Mutating a minibinder against a bacterial addiction module antitoxin

An arginine on a helix of the target stood out at this site. Its long, positively charged side chain offered both a charge to pair with and a surface to lean on, and the starting binder used both. The target was a bacterial addiction module antitoxin, possibly a single domain of it, and the binder was a helical miniprotein of 67 residues.

Target sequence: MTKDEPSIVAVVVTSSFKRELKDLKKRYPSIRVDLEPTIKQLEAGETPGDQISGTGYTVYKVRISNRDAKRGKSGGYRVIYYICTPLKVLLVALYSKSDRSDIPADEVKELIQQANKELETENS

Starting binder: MKKMTKEEAYIKAREDNRAEVLKMIKFVFSDEELEGKSEDELEKLMYDFDPGMENELESRFERYYNQ

Co-folded model of the target and the binder:
């Protein structure tokens, strides 16, 4: 496999992810810098984090350090992403552990279905 | 190794910073919000959202000119 140029993975985000990012940016100004290494890993074809079962999709949850959080911090950010194709990954959820404990598999499945719908509407 | 003038270093730093802006802006704004905007308008939109990216431009310039 030739690496890199033709096999770089496209990382796409949903409207829900964008909304969460904007909300979190208000409290955590460095969130972009915190997310960048994980985005680069995904673009390189890596799959950081732990796989989530029970959704019917290839989906992962990855923990990301929050450099703006201080004492009393609750473990940073979580990103849920879905492997749509070998060359396309969708980021379907972003949240801070301090705001929410976890997302149940049924809700993850719904987020993925919404993401696929958005993708079809944008590009068809 | 090329030596750059200050102007050449700034142009290169701006170009590289703009490339990063255009990549990251898609994670923040919808295609509808971005449609029809020039690259200058996109930079302003992203810098308003994340002023840290604008500050990074200065760091790139220093790096390129001093290397």
């Amino acid at each position: 496999m030739t690496k890199d140029e033709p096999s770089i993975v496209a990382v796409v985000v949903t409207s829900s992810f964008k909304r969460e990012l904007k909300d979190l940016k208000k409290r955590y100004p460095s969130i972009r810098v915190d997310l960048e290494p994980t985005i680069k890993q995904l673009e390189a074809g890596e799959t950081p984090g732990d796989q989530i079962s029970g959704t019917g999709y290839t989906v992962y949850k990855v923990r990301i350090s929050n450099r703006d959080a201080k004492r009393g911090k609750s473990g940073g950010y979580r990103v849920i992403y879905y492997i749509c194709t070998p060359l396309k990954v969708l980021l379907v959820a972003l949240y801070s552990k301090s705001d929410r404990s976890d997302i149940p598999a049924d809700e993850v499945k719904e987020l993925i279905q919404q993401a696929n719908k958005e993708l079809e509407t944008e590009n068809s | 190794m090329k030596k750059m003038t200050k102007e050449e270093a700034y142009i290169k730093a701006r170009e590289d910073n703009r490339a990063e802006v255009l990549k990251m802006i898609k994670f923040v704004f919808s295609d509808e919000e971005l449609e029809g905007k020039s690259e200058d308008e996109l930079e302003k939109l992203m810098y308003d959202f994340d002023p840290g990216m604008e500050n990074e431009l200065e760091s790139r310039f220093e790096r390129y000119y001093n290397q």

Every structure and binding outcome here came from computation, and none from experiment. A script chose the mutations, and each mutant was built on and compared with the best design so far, called the reference.

At the start, the binder's D50, M53 and E56 gathered around that arginine, R32. The binder's first helix laid M24 against target R32 and E36, and F27 against a hydrophobic patch. Its V28, F29, E33 and F49 met a run of target lysines, K18, K22 and K25.

The first mutant combined E20→R and F27→W in the first helix, and computed binding fell steeply. Binder E20 had sat near the similarly charged target E36, while F27 had covered target V11, V13 and I39. The mutant could not be placed reliably on the target. Arginine seemed a natural partner for E36, so tryptophan's bulk was a plausible cause, though neither mutation was tested alone.

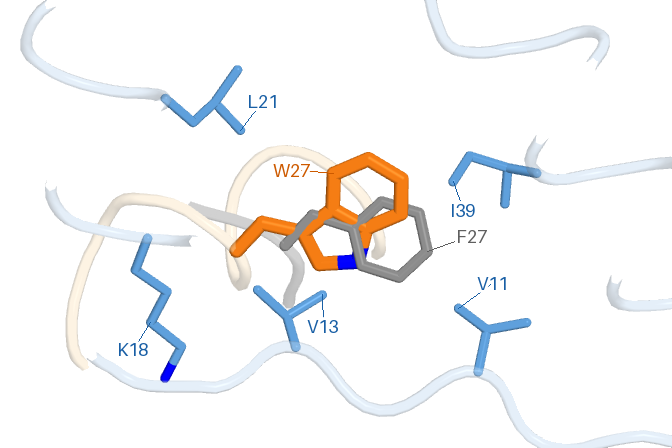
Binder F27→W beside target V11, V13, K18, L21 and I39, with the old side chain in gray, the new one in orange and target residues in blue. These views use one predicted model apiece and draw its polar contacts as dashes; the description keeps to bonds found in a majority of the models.

With F27→A and V28→Q, computed binding also went far down. Alanine removed the ring from the hydrophobic patch, and glutamine put a polar group where valine had rested against target K22. No dependable complex emerged, perhaps because too much nonpolar contact had gone.

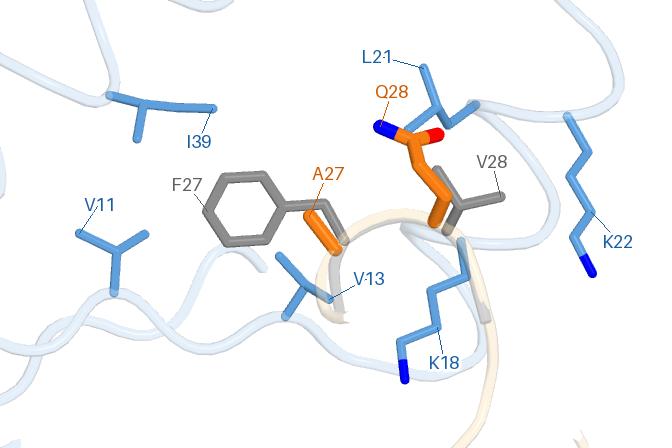
Binder F27→A and V28→Q, overlaid on the reference pose near target V11, V13, K22 and I39.

M24→W with F27→I raised computed binding, and this mutant became the reference. Binder W24 kept methionine's contacts with target R32 and E36 and extended to L35 and I39. One turn along the helix, the smaller I27 held only target V13, while binder K26 gained a backbone hydrogen bond to target K18. Moving the large ring from position 27 to 24 may have fitted the surface better, but the credit belonged to the pair.

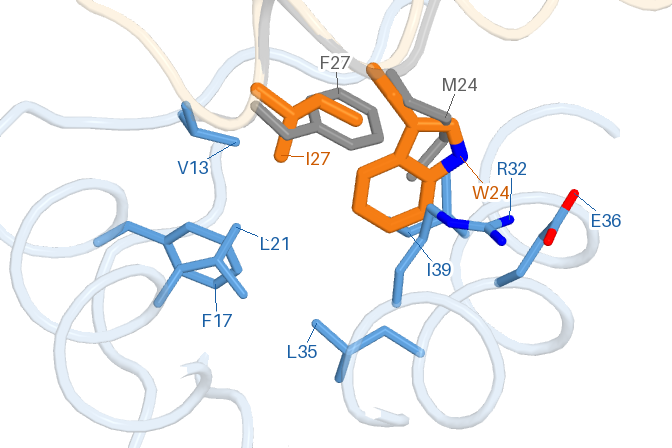
Binder M24→W and F27→I among target V13, R32, L35, E36 and I39.

Computed binding dropped sharply with W24→Q and F49→E. Binder F49, in the second helix, had lain against target K22 and K25 and made a backbone hydrogen bond to K25. Glutamate might seem suited to lysines, but their hydrocarbon stems also make good partners for a ring. With both aromatic side chains gone, the binder had no trustworthy placement.

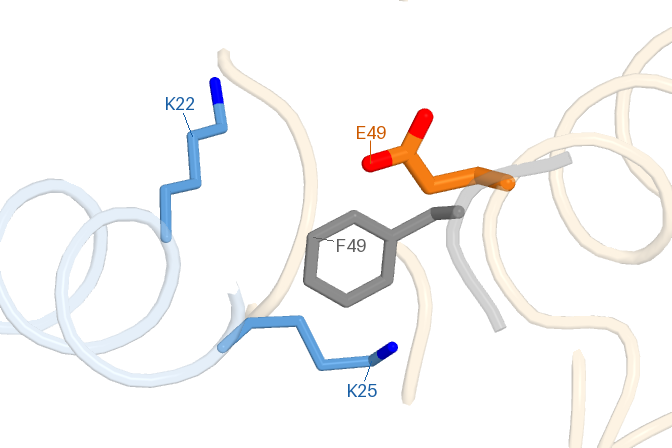
Binder F49→E on the reference pose, beside target K22 and K25.

Pairing I27→L with F49→Q sent computed binding far down. Leucine is as hydrophobic as the isoleucine that had touched target V13, though differently branched, and glutamine replaced the ring beside target K22 and K25. The bound arrangement became uncertain. Losing F49 was a feature shared with the previous mutant, but leucine's shape could also have mattered.

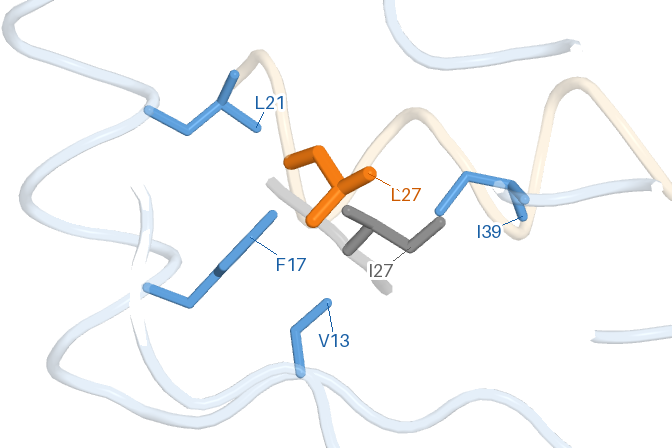
Binder I27→L near target V13, F17, L21 and I39.

F29→R and F49→E lowered computed binding greatly. From a binder loop, F29 had leaned on target K22 and formed a backbone hydrogen bond to K18. Arginine there may have been repelled by the lysines, although this mutant also lacked F49 and gave no reliable structure to inspect.

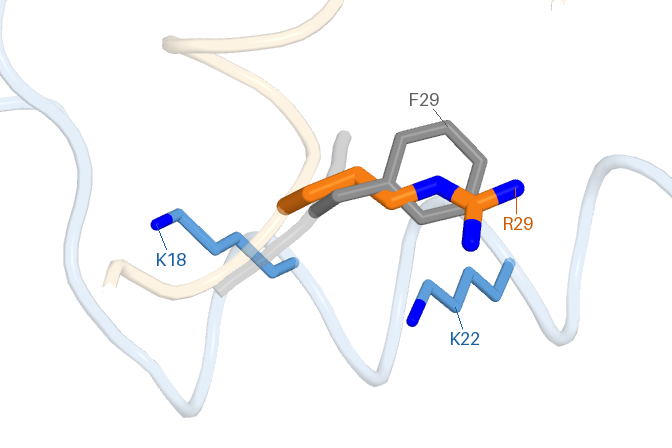
Binder F29→R on the reference pose, beside target K18 and K22.

Next came E20→N and E35→K, and computed binding went up. Binder N20 made a hydrogen bond to target E36, where glutamate had brought two negative charges together, and binder W24 gained a hydrogen bond to E36 too. The binder's loop position 35 had no lasting target contact before or after. Relief of repulsion was the likelier explanation, though it was not isolated, and both mutations passed into the reference.

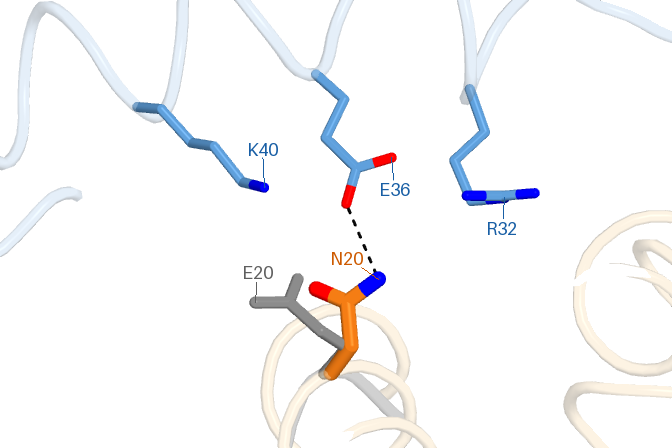
Binder E20→N with target R32, E36 and K40.

E33→D together with M53→Q brought a large fall in computed binding. The binder's loop residue E33 had formed a salt bridge with target K22, and M53 in the third helix had rested on target R32. The shorter aspartate may have lacked reach, and glutamine may have packed less well than methionine, but the modelled complex was too uncertain to tell.

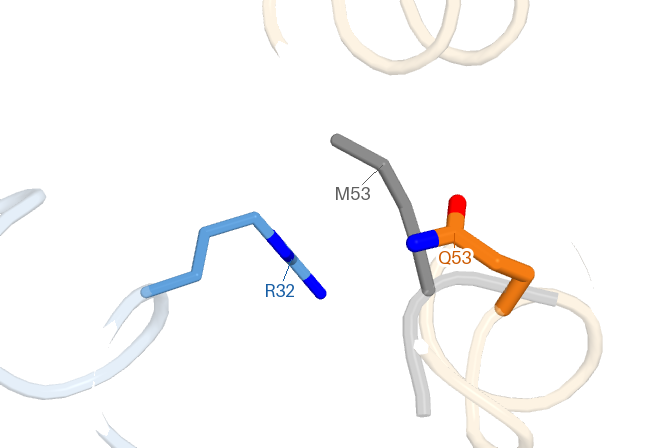
Binder M53→Q next to target R32.

Computed binding stayed about level with N20→S and K26→R, so the reference was kept. Binder S20 only grazed target E36, giving up asparagine's hydrogen bond, while R26 preserved the backbone hydrogen bond to target K18. This hinted that avoiding a negative charge at position 20 mattered more than the hydrogen bond itself.

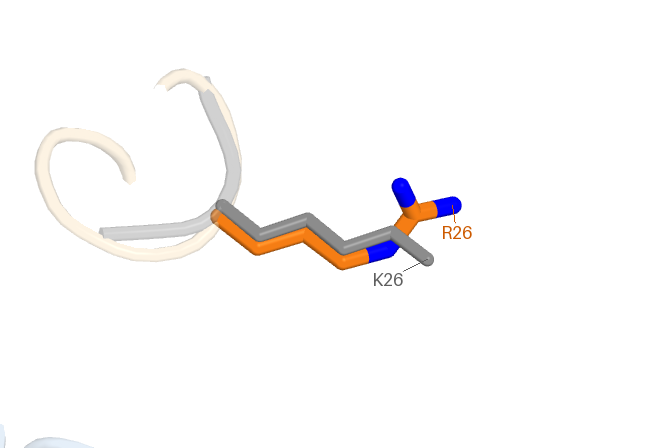
Binder K26→R, with no target residue near enough to be drawn.

A mutant carrying W24→D and M46→V took computed binding far down. Binder M46, in the second helix, had only brushed target R32, whereas W24 had spread across R32, L35, E36 and I39. No convincing placement remained. Aspartate probably cost that broad contact and set a negative charge beside target E36, though a contribution from V46 could not be excluded.

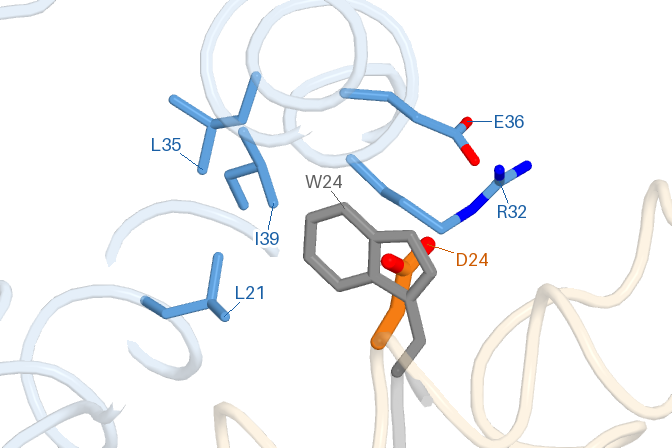
Binder W24→D on the reference pose, among target L21, R32, L35, E36 and I39.

After E33→Y and M53→Y, computed binding plunged. Tyrosine at binder position 33 could not keep the salt bridge to target K22, and at 53 it put a rigid ring where a flexible chain had met target R32. Either might explain why the binder no longer had a well-defined position.

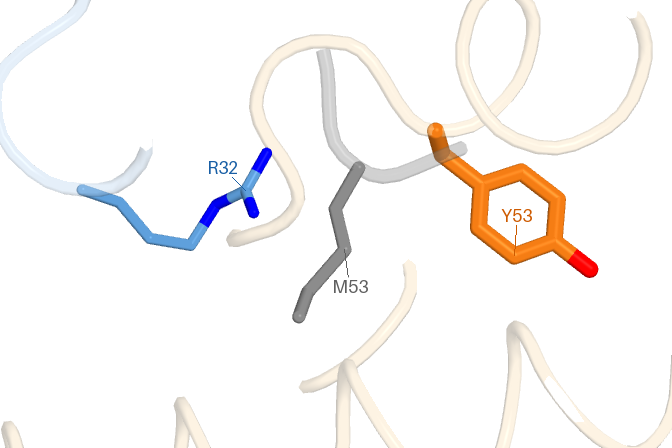
Binder M53→Y on the reference pose, next to target R32.

W24→Q and D50→L drove computed binding down heavily. The binder's loop residue D50 had touched target K25 and R32 and formed a salt bridge with the arginine. Leucine had no charge to offer, and glutamine lacked tryptophan's broad face. The complex became unreliable, plausibly because both mutations loosened the hold around R32.

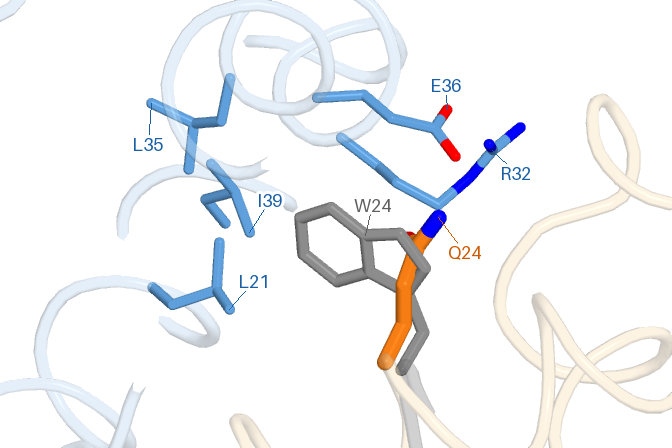
Binder W24→Q on the reference pose, among target L21, R32, L35, E36 and I39.

Computed binding went far down with E33→K and F49→P as well. Binder K33 reversed the charge that had paired with target K22. Proline removed the aromatic ring from target K22 and K25 and may have distorted the end of the binder's second helix. No new contacts could be read with confidence.

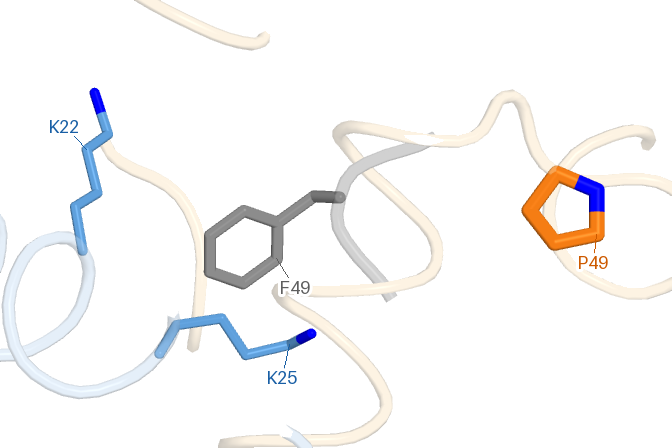
Binder F49→P on the reference pose, beside target K22 and K25.

With N17→H and D48→E, computed binding rose, and both mutations joined the reference. Neither binder position, in the first and second helices respectively, touched the target consistently before or after, and binder W24 even lost its hydrogen bond to target E36. The contacts did not explain this gain.

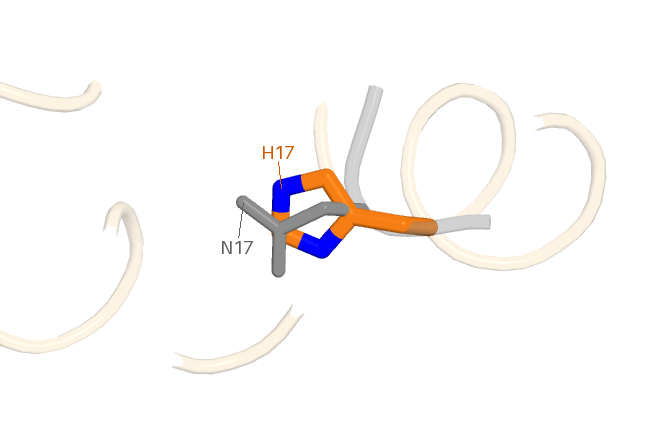
Binder N17→H, with no target residue close enough to show.

W24→D combined with K26→Y cut computed binding severely. Binder W24 had been lying against target R32, E36 and I39, and K26 had made the backbone hydrogen bond to target K18. The mutant found no dependable fit. As before, an acid in place of tryptophan was the natural suspect, though tyrosine's share was unknown.

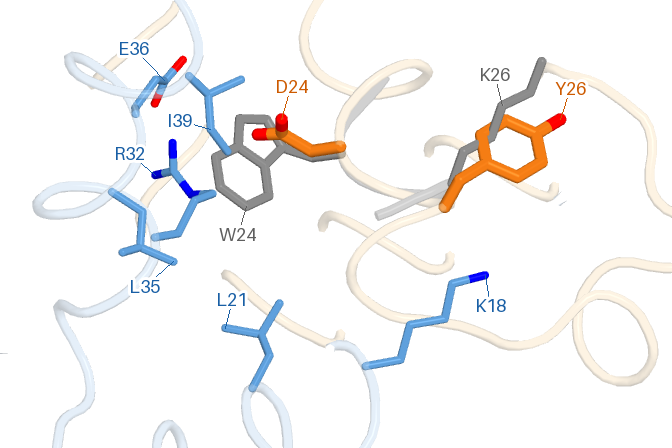
Binder W24→D and K26→Y on the reference pose, near target K18, R32, E36 and I39.

For W24→D with I27→A, computed binding went down by a wide margin. Both binder side chains shrank, presumably uncovering target I39 and V13, and the bound structure was again uncertain. That fitted the idea that this face of the first helix needed hydrophobic bulk.

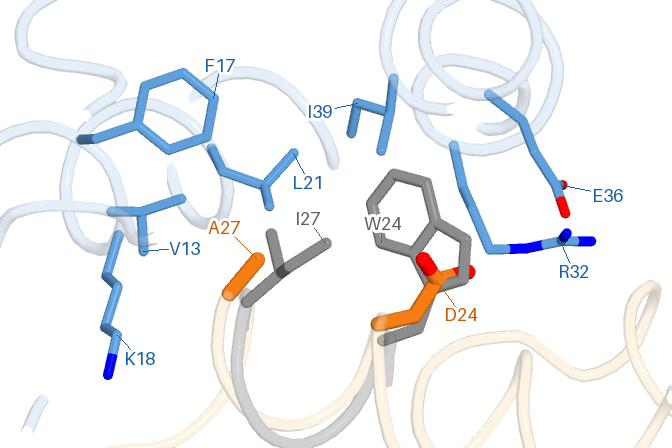
Binder W24→D and I27→A on the reference pose, near target V13, R32, E36 and I39.

The best design overall carried N17→H, E20→N, M24→W, F27→I, E35→K and D48→E. Its computed binding was far above that of the starting binder, and its interface was predicted with confidence.

Final binder: MKKMTKEEAYIKAREDHRANVLKWIKIVFSDEELKGKSEDELEKLMYEFDPGMENELESRFERYYNQ

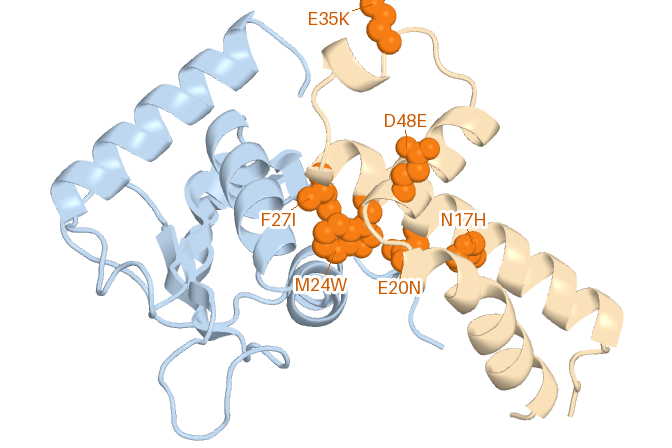
The whole final complex, with the target in pale blue, the binder in pale orange and side chains that differ from the start as orange spheres.

Against this target, the predictions favored a hydrophobic face on the binder's first helix: tryptophan at 24 across target R32, E36 and I39, paired with isoleucine at 27 on target V13. Beside it they favored a neutral polar residue at 20, asparagine or serine, facing target E36. Binder K23 kept its salt bridge to target E43 but was never varied.

Along the target's lysines, the favored designs kept the binder's nonpolar V28, F29 and F49 against K22 or K25, backbone hydrogen bonds to K18 and K25, and a glutamate at 33 paired with K22. Around target R32 they kept a flexible methionine at 53 and acids at 50 and 56, although the untested E56 also ended up near the like charge of target E36.

Because mutations always came in pairs, the warnings were inferences. The predictions disfavored mutants with a smaller polar or acidic residue at binder position 24, with alanine, leucine or tryptophan at 27, without the aromatic ring at 49, or with altered salt-bridge partners for target K22 and R32. Even on this highly charged surface, they favored a binder that covered the stems of the lysines and arginine as well as pairing with their charges.